# A minibinder series against an HPt domain

The surface covered by the binder is mostly helical, with an adjoining loop. It combines leucine, valine and phenylalanine side chains with several acidic and other polar ones. The target is an HPt domain-containing protein from Rhodobacterales, and the binder is a helical miniprotein of 77 residues.

Target sequence: MNWARVQDLRREVGEDAFSEVVALFLEETESVAQTLRAPSPATPLTPGDLEDLMHFLKGAALNLGFDELARLCQTAEVDARTGTSAEIDITPILNAYDQSKSDLLAGLPRLGAVA

Starting binder: SRQRRLARLLVIFAKRAPKAFLRFAFSLNPSGFAEAVDEMMKSEPDEREILERIKSLLRANNPEYYREFMIAYRRRQ

Predicted structure:
């Protein structure tokens, strides 16, 4: 977790909007994670779909301080765009997302208190 | 809905956090961002000033993205 980035986000959007911005980003990233976890069998994800999802997830991750997730998404985005890999491994991305989300939610109450 | 959440983020970032706004905007391809802006304008029609601020920020920071965004946005009108 990049907590300096989380503090910068709070400073940038202001205390009155910070909780809403975090909640909105978490809802968007959770939606992407669910899509990756259970893609529709009738409409499988294309390489273009994966590129778009990885691009979005990277941007949201950078805003929330999920630096490891952002790095994994960058690699997956490039691989999807270039077609250099027949399969893109989603499991490390989902693991990094789950860990980052857990860390964020556990740490947010402590961010408001000097611990 | 996803479009409404993205529209709300657009309003907050464009008003308060230009660097976070650019990071968020460039996390979407130009067509996806145009969809979010279109939803913002449908949900918040009085936010014309925010739309012009969005255009200015995109144009100043990534003219190619801005051009693709404008093509996609105009097609949705």
């Amino acid at each position: 977790m990049n907590w300096a980035r989380v503090q910068d986000l709070r400073r940038e959007v202001g205390e009155d909007a910070f909780s809403e911005v975090v909640a909105l980003f978490l809802e968007e990233t959770e939606s992407v994670a669910q899509t990756l976890r259970a893609p529709s069998p009738a409409t499988p994800l294309t390489p273009g779909d994966l590129e778009d999802l990885m691009h979005f997830l990277k941007g949201a991750a950078l805003n929330l301080g999920f630096d490891e997730l952002a790095r994994l998404c960058q690699t997956a985005e490039v691989d999807a765009r270039t077609g250099t890999s027949a399969e893109i491994d989603i499991t490390p991305i989902l693991n990094a997302y789950d860990q980052s989300k857990s860390d964020l939610l556990a740490g947010l109450p402590r961010l408001g208190a000097v611990a | 809905s996803r479009q409404r959440r993205l529209a709300r983020l657009l309003v907050i970032f464009a008003k308060r956090a230009p660097k976070a706004f650019l990071r968020f905007a460039f996390s979407l391809n130009p067509s996806g961002f145009a969809e979010a802006v279109d939803e913002m304008m449908k949900s918040e029609p009085d936010e014309r000033e925010i739309l012009e601020r969005i255009k200015s920020l995109l144009r100043a920071n990534n003219p190619e993205y801005y051009r693709e965004f404008m093509i996609a946005y105009r097609r949705r009108q």

All structures and binding effects described here are computed, and none is measured at the bench. Each step makes replacements in the binder that is currently the running best. The starting design has no reliable placement on the target, so its contacts are unknown.

## 1. R8P/L9G

Binder Arg8 and Leu9 sit in helix 1, with no assignable partners. R8P/L9G probably impairs predicted binding and is set aside. The variant cannot be placed either, but proline and glycine both tend to destabilize helices, a plausible cause.

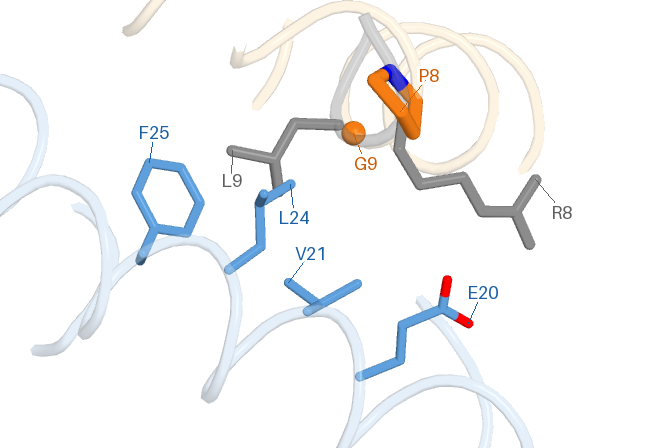
R8P/L9G near target Glu20, Val21, Leu24 and Phe25, with old side chains gray, new ones orange and target residues blue. Throughout, dashed lines are the polar contacts of just the one model drawn; the discussion ignores those that don't recur across predictions.

## 2. F13R/R23K

Binder Phe13 is in helix 1 and Arg23 in helix 2, their contacts unknown. According to the prediction, F13R/R23K binds worse than the running best. No dependable pose emerges. A charge at position 13 may be costly, though the two replacements cannot be separated.

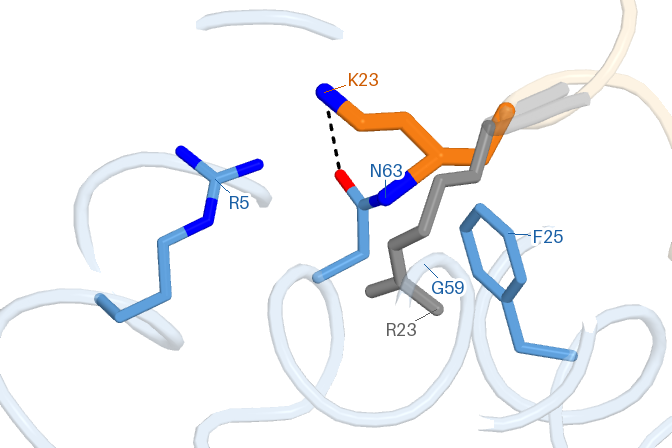
R23K near target Arg5, Phe25, Gly59 and Asn63, with the old binder laid onto the new pose.

## 3. R5G

Binder Arg5, in helix 1, also has no defined partner. When binding is computed for R5G, the result is a loss relative to the running best. The complex remains unresolved. Glycine removes a positive charge and loosens the helix, and either could matter.

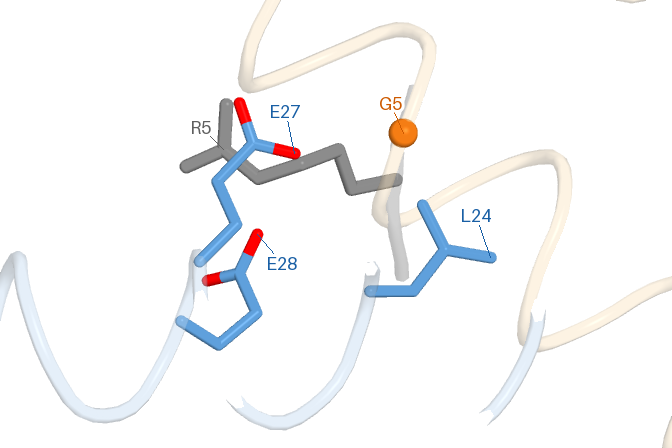
R5G near target Leu24, Glu27 and Glu28.

## 4. F26T

Binder Phe26 lies in helix 2, its contacts undetermined. Seemingly, the predicted affinity of F26T is lower than that of the running best. A small β-branched side chain replaces the ring, but there is no trustworthy pose to explain the loss.

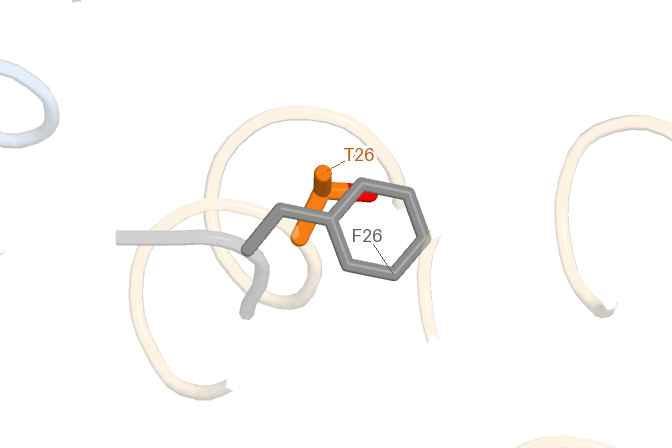
F26T, with no target residue close enough to draw.

## 5. R5H

This step returns to binder Arg5, still without known contacts. In the R5H variant, modelled recognition of the target is poorer than in the running best. Placement stays uncertain. Histidine is mostly neutral, so lost charge would fit both this result and the glycine one.

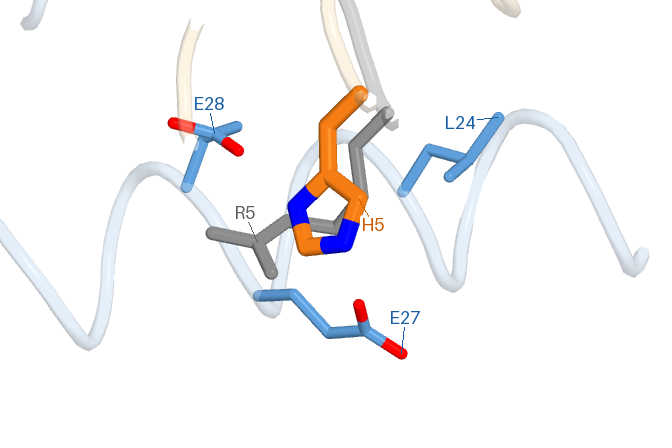
R5H beside target Leu24, Glu27 and Glu28.

## 6. R16H

Binder Arg16 ends helix 1, its partners unresolved. R16H is expected to impair binding. No contacts can be read from the variant, but a shorter, largely uncharged side chain may suit this acidic surface less well.

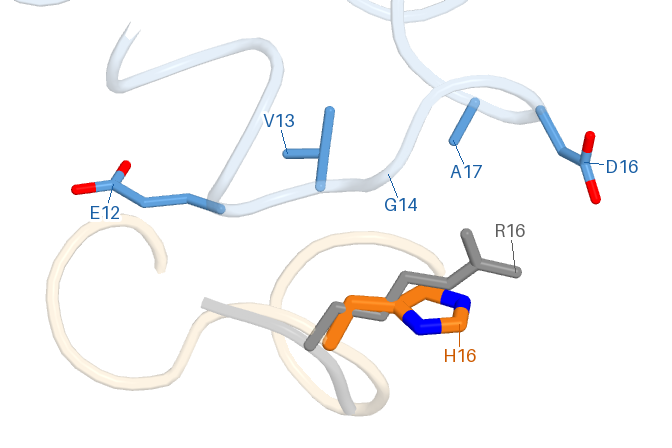
R16H near target Glu12, Val13, Gly14, Asp16 and Ala17.

## 7. F13Q/N29K

Neither binder Phe13 nor loop residue Asn29 has an established contact. The prediction has F13Q/N29K binding worse than the running best, again without a firm pose. As in step 2, polarity at position 13 may be responsible, although the accompanying replacement could contribute.

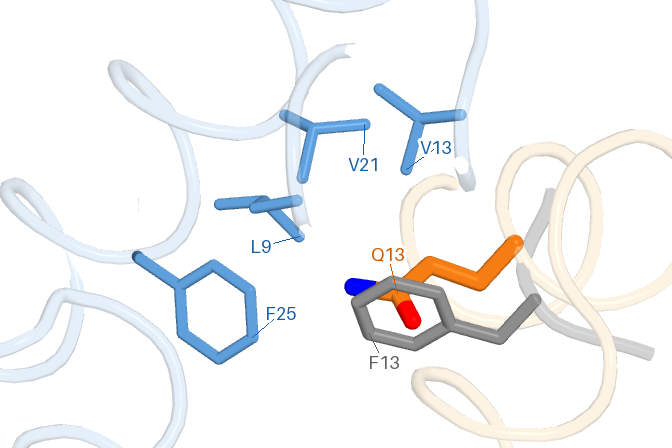
F13Q near target Leu9, Val13, Val21 and Phe25.

## 8. R8Y/F26S

Binder Arg8 and Phe26, both without assigned partners, change together. Computed binding for R8Y/F26S shows a loss relative to the running best. Helix 1 gives up a charge and helix 2 a ring, and the uncertain complex cannot show which matters.

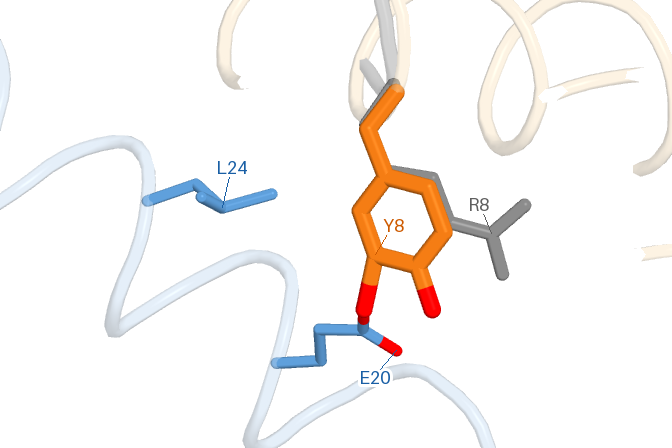
R8Y beside target Glu20 and Leu24.

## 9. F13L/A17V

Binder Phe13 and loop residue Ala17 have no readable contacts beforehand. The predicted affinity of F13L/A17V seems about the same as that of the running best, which is still the starting design. The variant does take a defined pose, with binder Leu13 against target Phe25 and binder Val17 against target Glu12 and Val13. These contacts do not explain the absence of a gain.

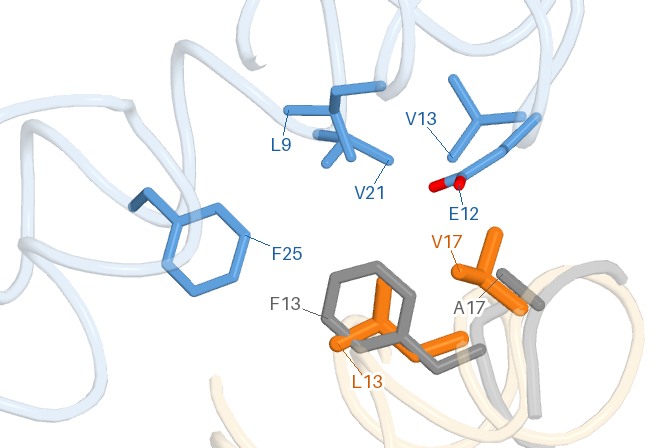
F13L/A17V near target Leu9, Glu12, Val13, Val21 and Phe25.

## 10. L6F

Binder Leu6 is in helix 1, with no known partner in the running best. In the L6F variant, predicted recognition of the target is poorer. No reliable pose results, so a poor fit of the bulkier ring is only a guess.

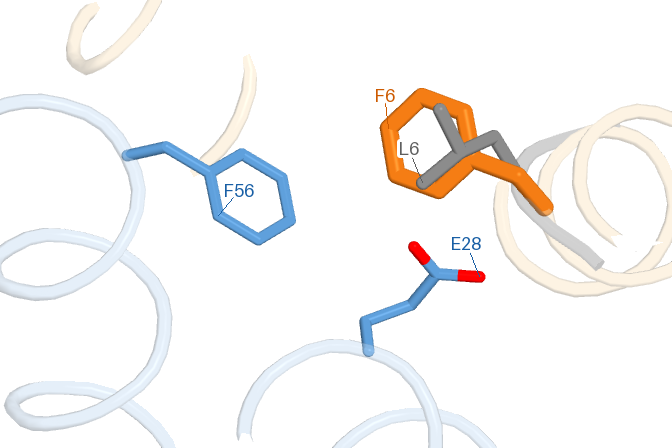
L6F near target Glu28 and Phe56.

## 11. L10I

Binder Leu10, also in helix 1, has undetermined contacts. L10I is predicted to improve binding greatly, and the variant becomes the running best. The complex is now well defined, yet Ile10 makes no lasting contact with the target. The effect may be indirect, perhaps through packing within the binder.

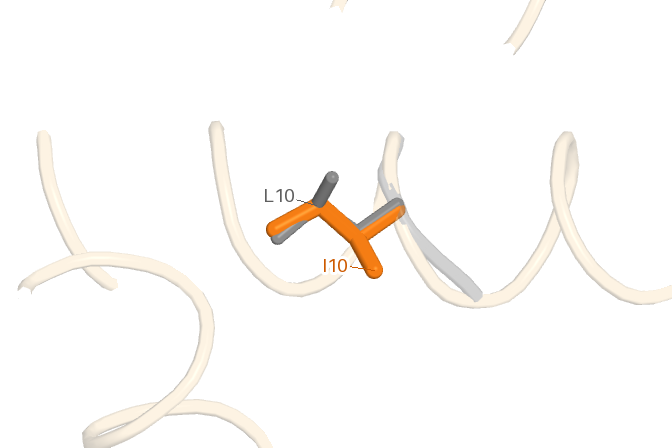
L10I, with no target residue within drawing range.

## 12. F13L

With Ile10 in place, binder Phe13 rests against target Val13, Val21 and Phe25. According to the prediction, F13L binds far better than the running best, and it is carried forward.

Leu13 keeps only the Phe25 contact, but target Asn63 gains a hydrogen bond from the backbone of binder Ala20 and close contact with binder Arg23. A smaller side chain that is still hydrophobic may let helix 2 settle against the target. The same replacement brings no gain in step 9, where Ile10 is absent and Val17 present, so its value appears to depend on context.

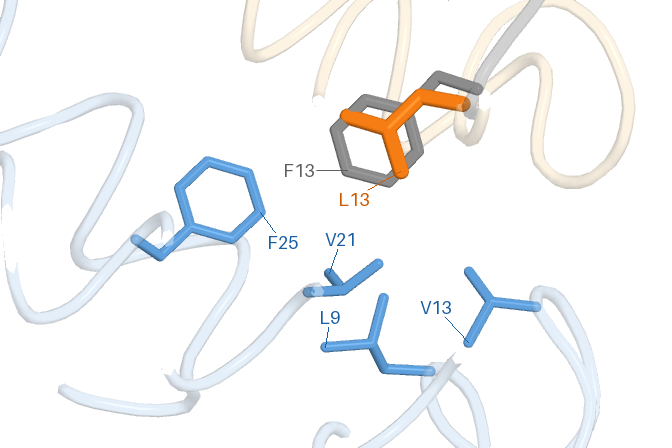
F13L among target Leu9, Val13, Val21 and Phe25.

## 13. F26L

Binder Phe26 now hydrogen-bonds through its backbone to target His55. Binding is computed for F26L, and the result is a large loss relative to the running best.

Leu26 keeps that bond, and binder Arg16 gains contact with target Ala17. However, binder Ile12 leaves target Val13, and binder Ala20 and Arg23 lose their hydrogen bonds to target Asn63. The cost seems to arise elsewhere in the interface.

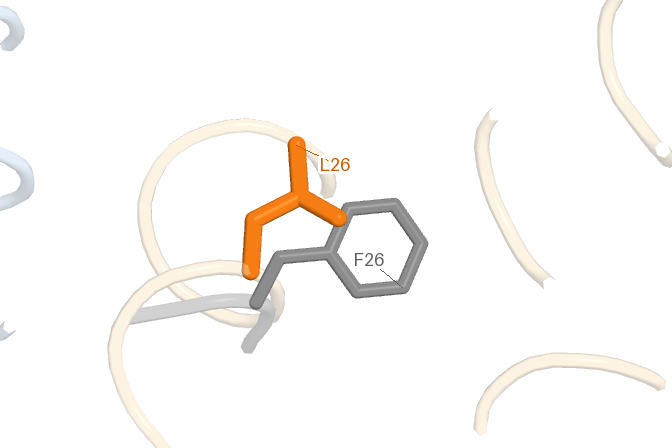
F26L, with no target residue near enough to show.

## 14. F24W

Binder Phe24, in helix 2, lies against target Phe25. The modelled affinity of F24W appears far lower than that of the running best. Trp24 still meets Phe25, but binder Arg8, Leu9 and Ile12 lose their packing with target Glu20, Val21 and Val13, respectively. The larger ring may wedge helix 1 away.

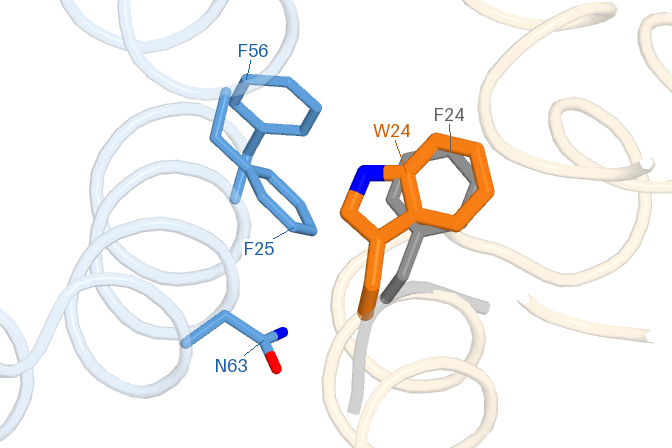
F24W near target Phe25, Phe56 and Asn63.

## 15. F26M

Methionine replaces binder Phe26, whose backbone bonds to target His55. In the F26M variant, predicted recognition is much poorer than in the running best.

The backbone bond survives, binder Phe24 reaches target Phe56, and binder Ser27 and Pro30 meet His55. As with leucine, though, binder Ile12 loses target Val13 and binder Arg23 loses its hydrogen bond to target Asn63. Those shared losses may outweigh the added packing.

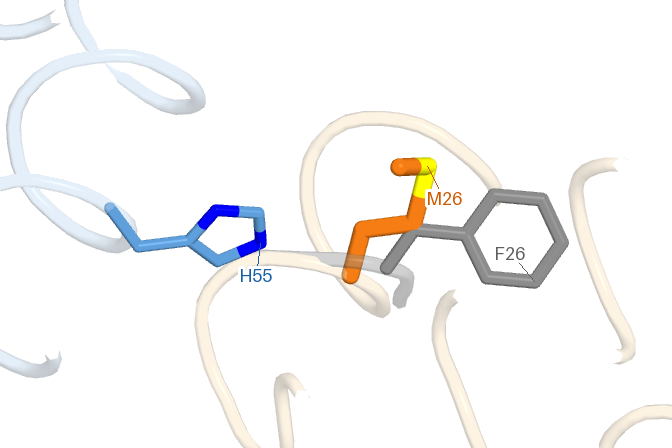
F26M beside target His55.

## 16. L6R/N29S

Binder Leu6 leans on target Glu28, while binder Asn29 only grazes target Asp52. L6R/N29S probably improves modelled binding, and both replacements are kept.

Arg6 retains the packing and adds a salt bridge to Glu28, while Ser29 has no persistent partner. Binder Arg5 now packs against Glu28 too, and binder Phe24 against target Phe56. In exchange, binder Arg2 loses its salt bridge to Glu28, and binder Leu9 leaves target Val21. Charge pairing by Arg6 is a likely contributor, but neither replacement is tested alone.

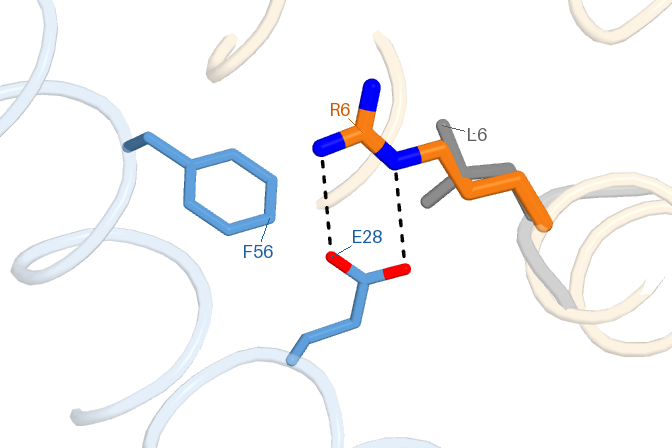
L6R near target Glu28 and Phe56.

## 17. F26E/I71T

Binder Phe26 still bonds to target His55, and binder Ile71, in helix 5, has no stable target contact. According to the prediction, F26E/I71T binds about as well as the running best, and it is not adopted.

Glu26 preserves the backbone bond, Thr71 stays unengaged, and binder Arg5 loses its packing against target Glu28. The contacts do not explain why this pair is tolerated when other replacements of Phe26, made in earlier backgrounds, are not.

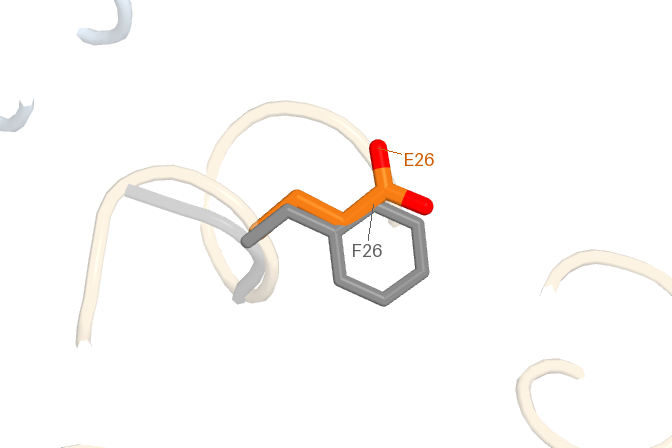
F26E, with no target residue close enough to appear.

## The overall best design

The design from step 16 carries L6R/L10I/F13L/N29S. It has a confidently modelled interface and is predicted to bind far better than the start.

Final sequence: SRQRRRARLIVILAKRAPKAFLRFAFSLSPSGFAEAVDEMMKSEPDEREILERIKSLLRANNPEYYREFMIAYRRRQ

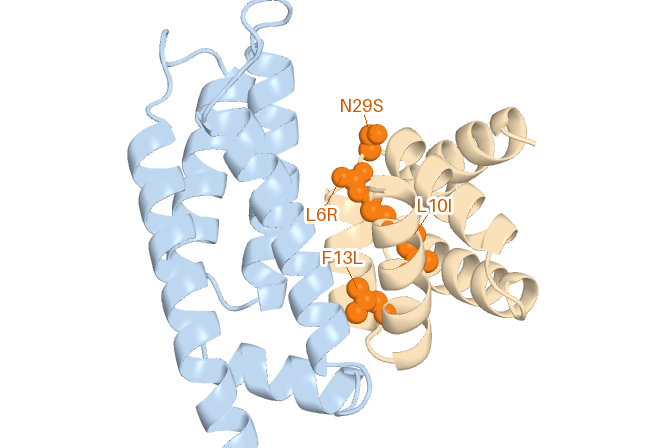
The whole final complex, with the target pale blue, the binder pale orange and side chains that differ from the start as orange spheres.

## What this target wants

The predictions favor a first helix that offers arginines to the target's acidic residues. Binder Arg5 pairs with target Glu27 and Glu28, binder Arg6 with Glu28, binder Arg8 with Glu20, and binder Arg16 with Asp16. Between them, the binder's aliphatic Leu9, Ile12 and Leu13 cover the target patch of Val13, Val21, Leu24 and Phe25. Isoleucine is favored at binder position 10 despite having no steady contact, and alongside it leucine is favored over phenylalanine at 13.

In and just beyond helix 2, binder Ala20 and Arg23 engage target Asn63, and binder Phe24, Ser27 and Leu28 gather around target Phe56. Binder position 26 meets target His55 through its backbone. Phenylalanine is the safest choice there, although glutamate is tolerated together with I71T.

The predictions disfavor removing the binder's arginines at 5 and 16, placing phenylalanine at 6 or tryptophan at 24, and using threonine, leucine or methionine at 26. On the weaker evidence of paired replacements, they also disfavor helix breakers at 8 and 9 and polar side chains at 13.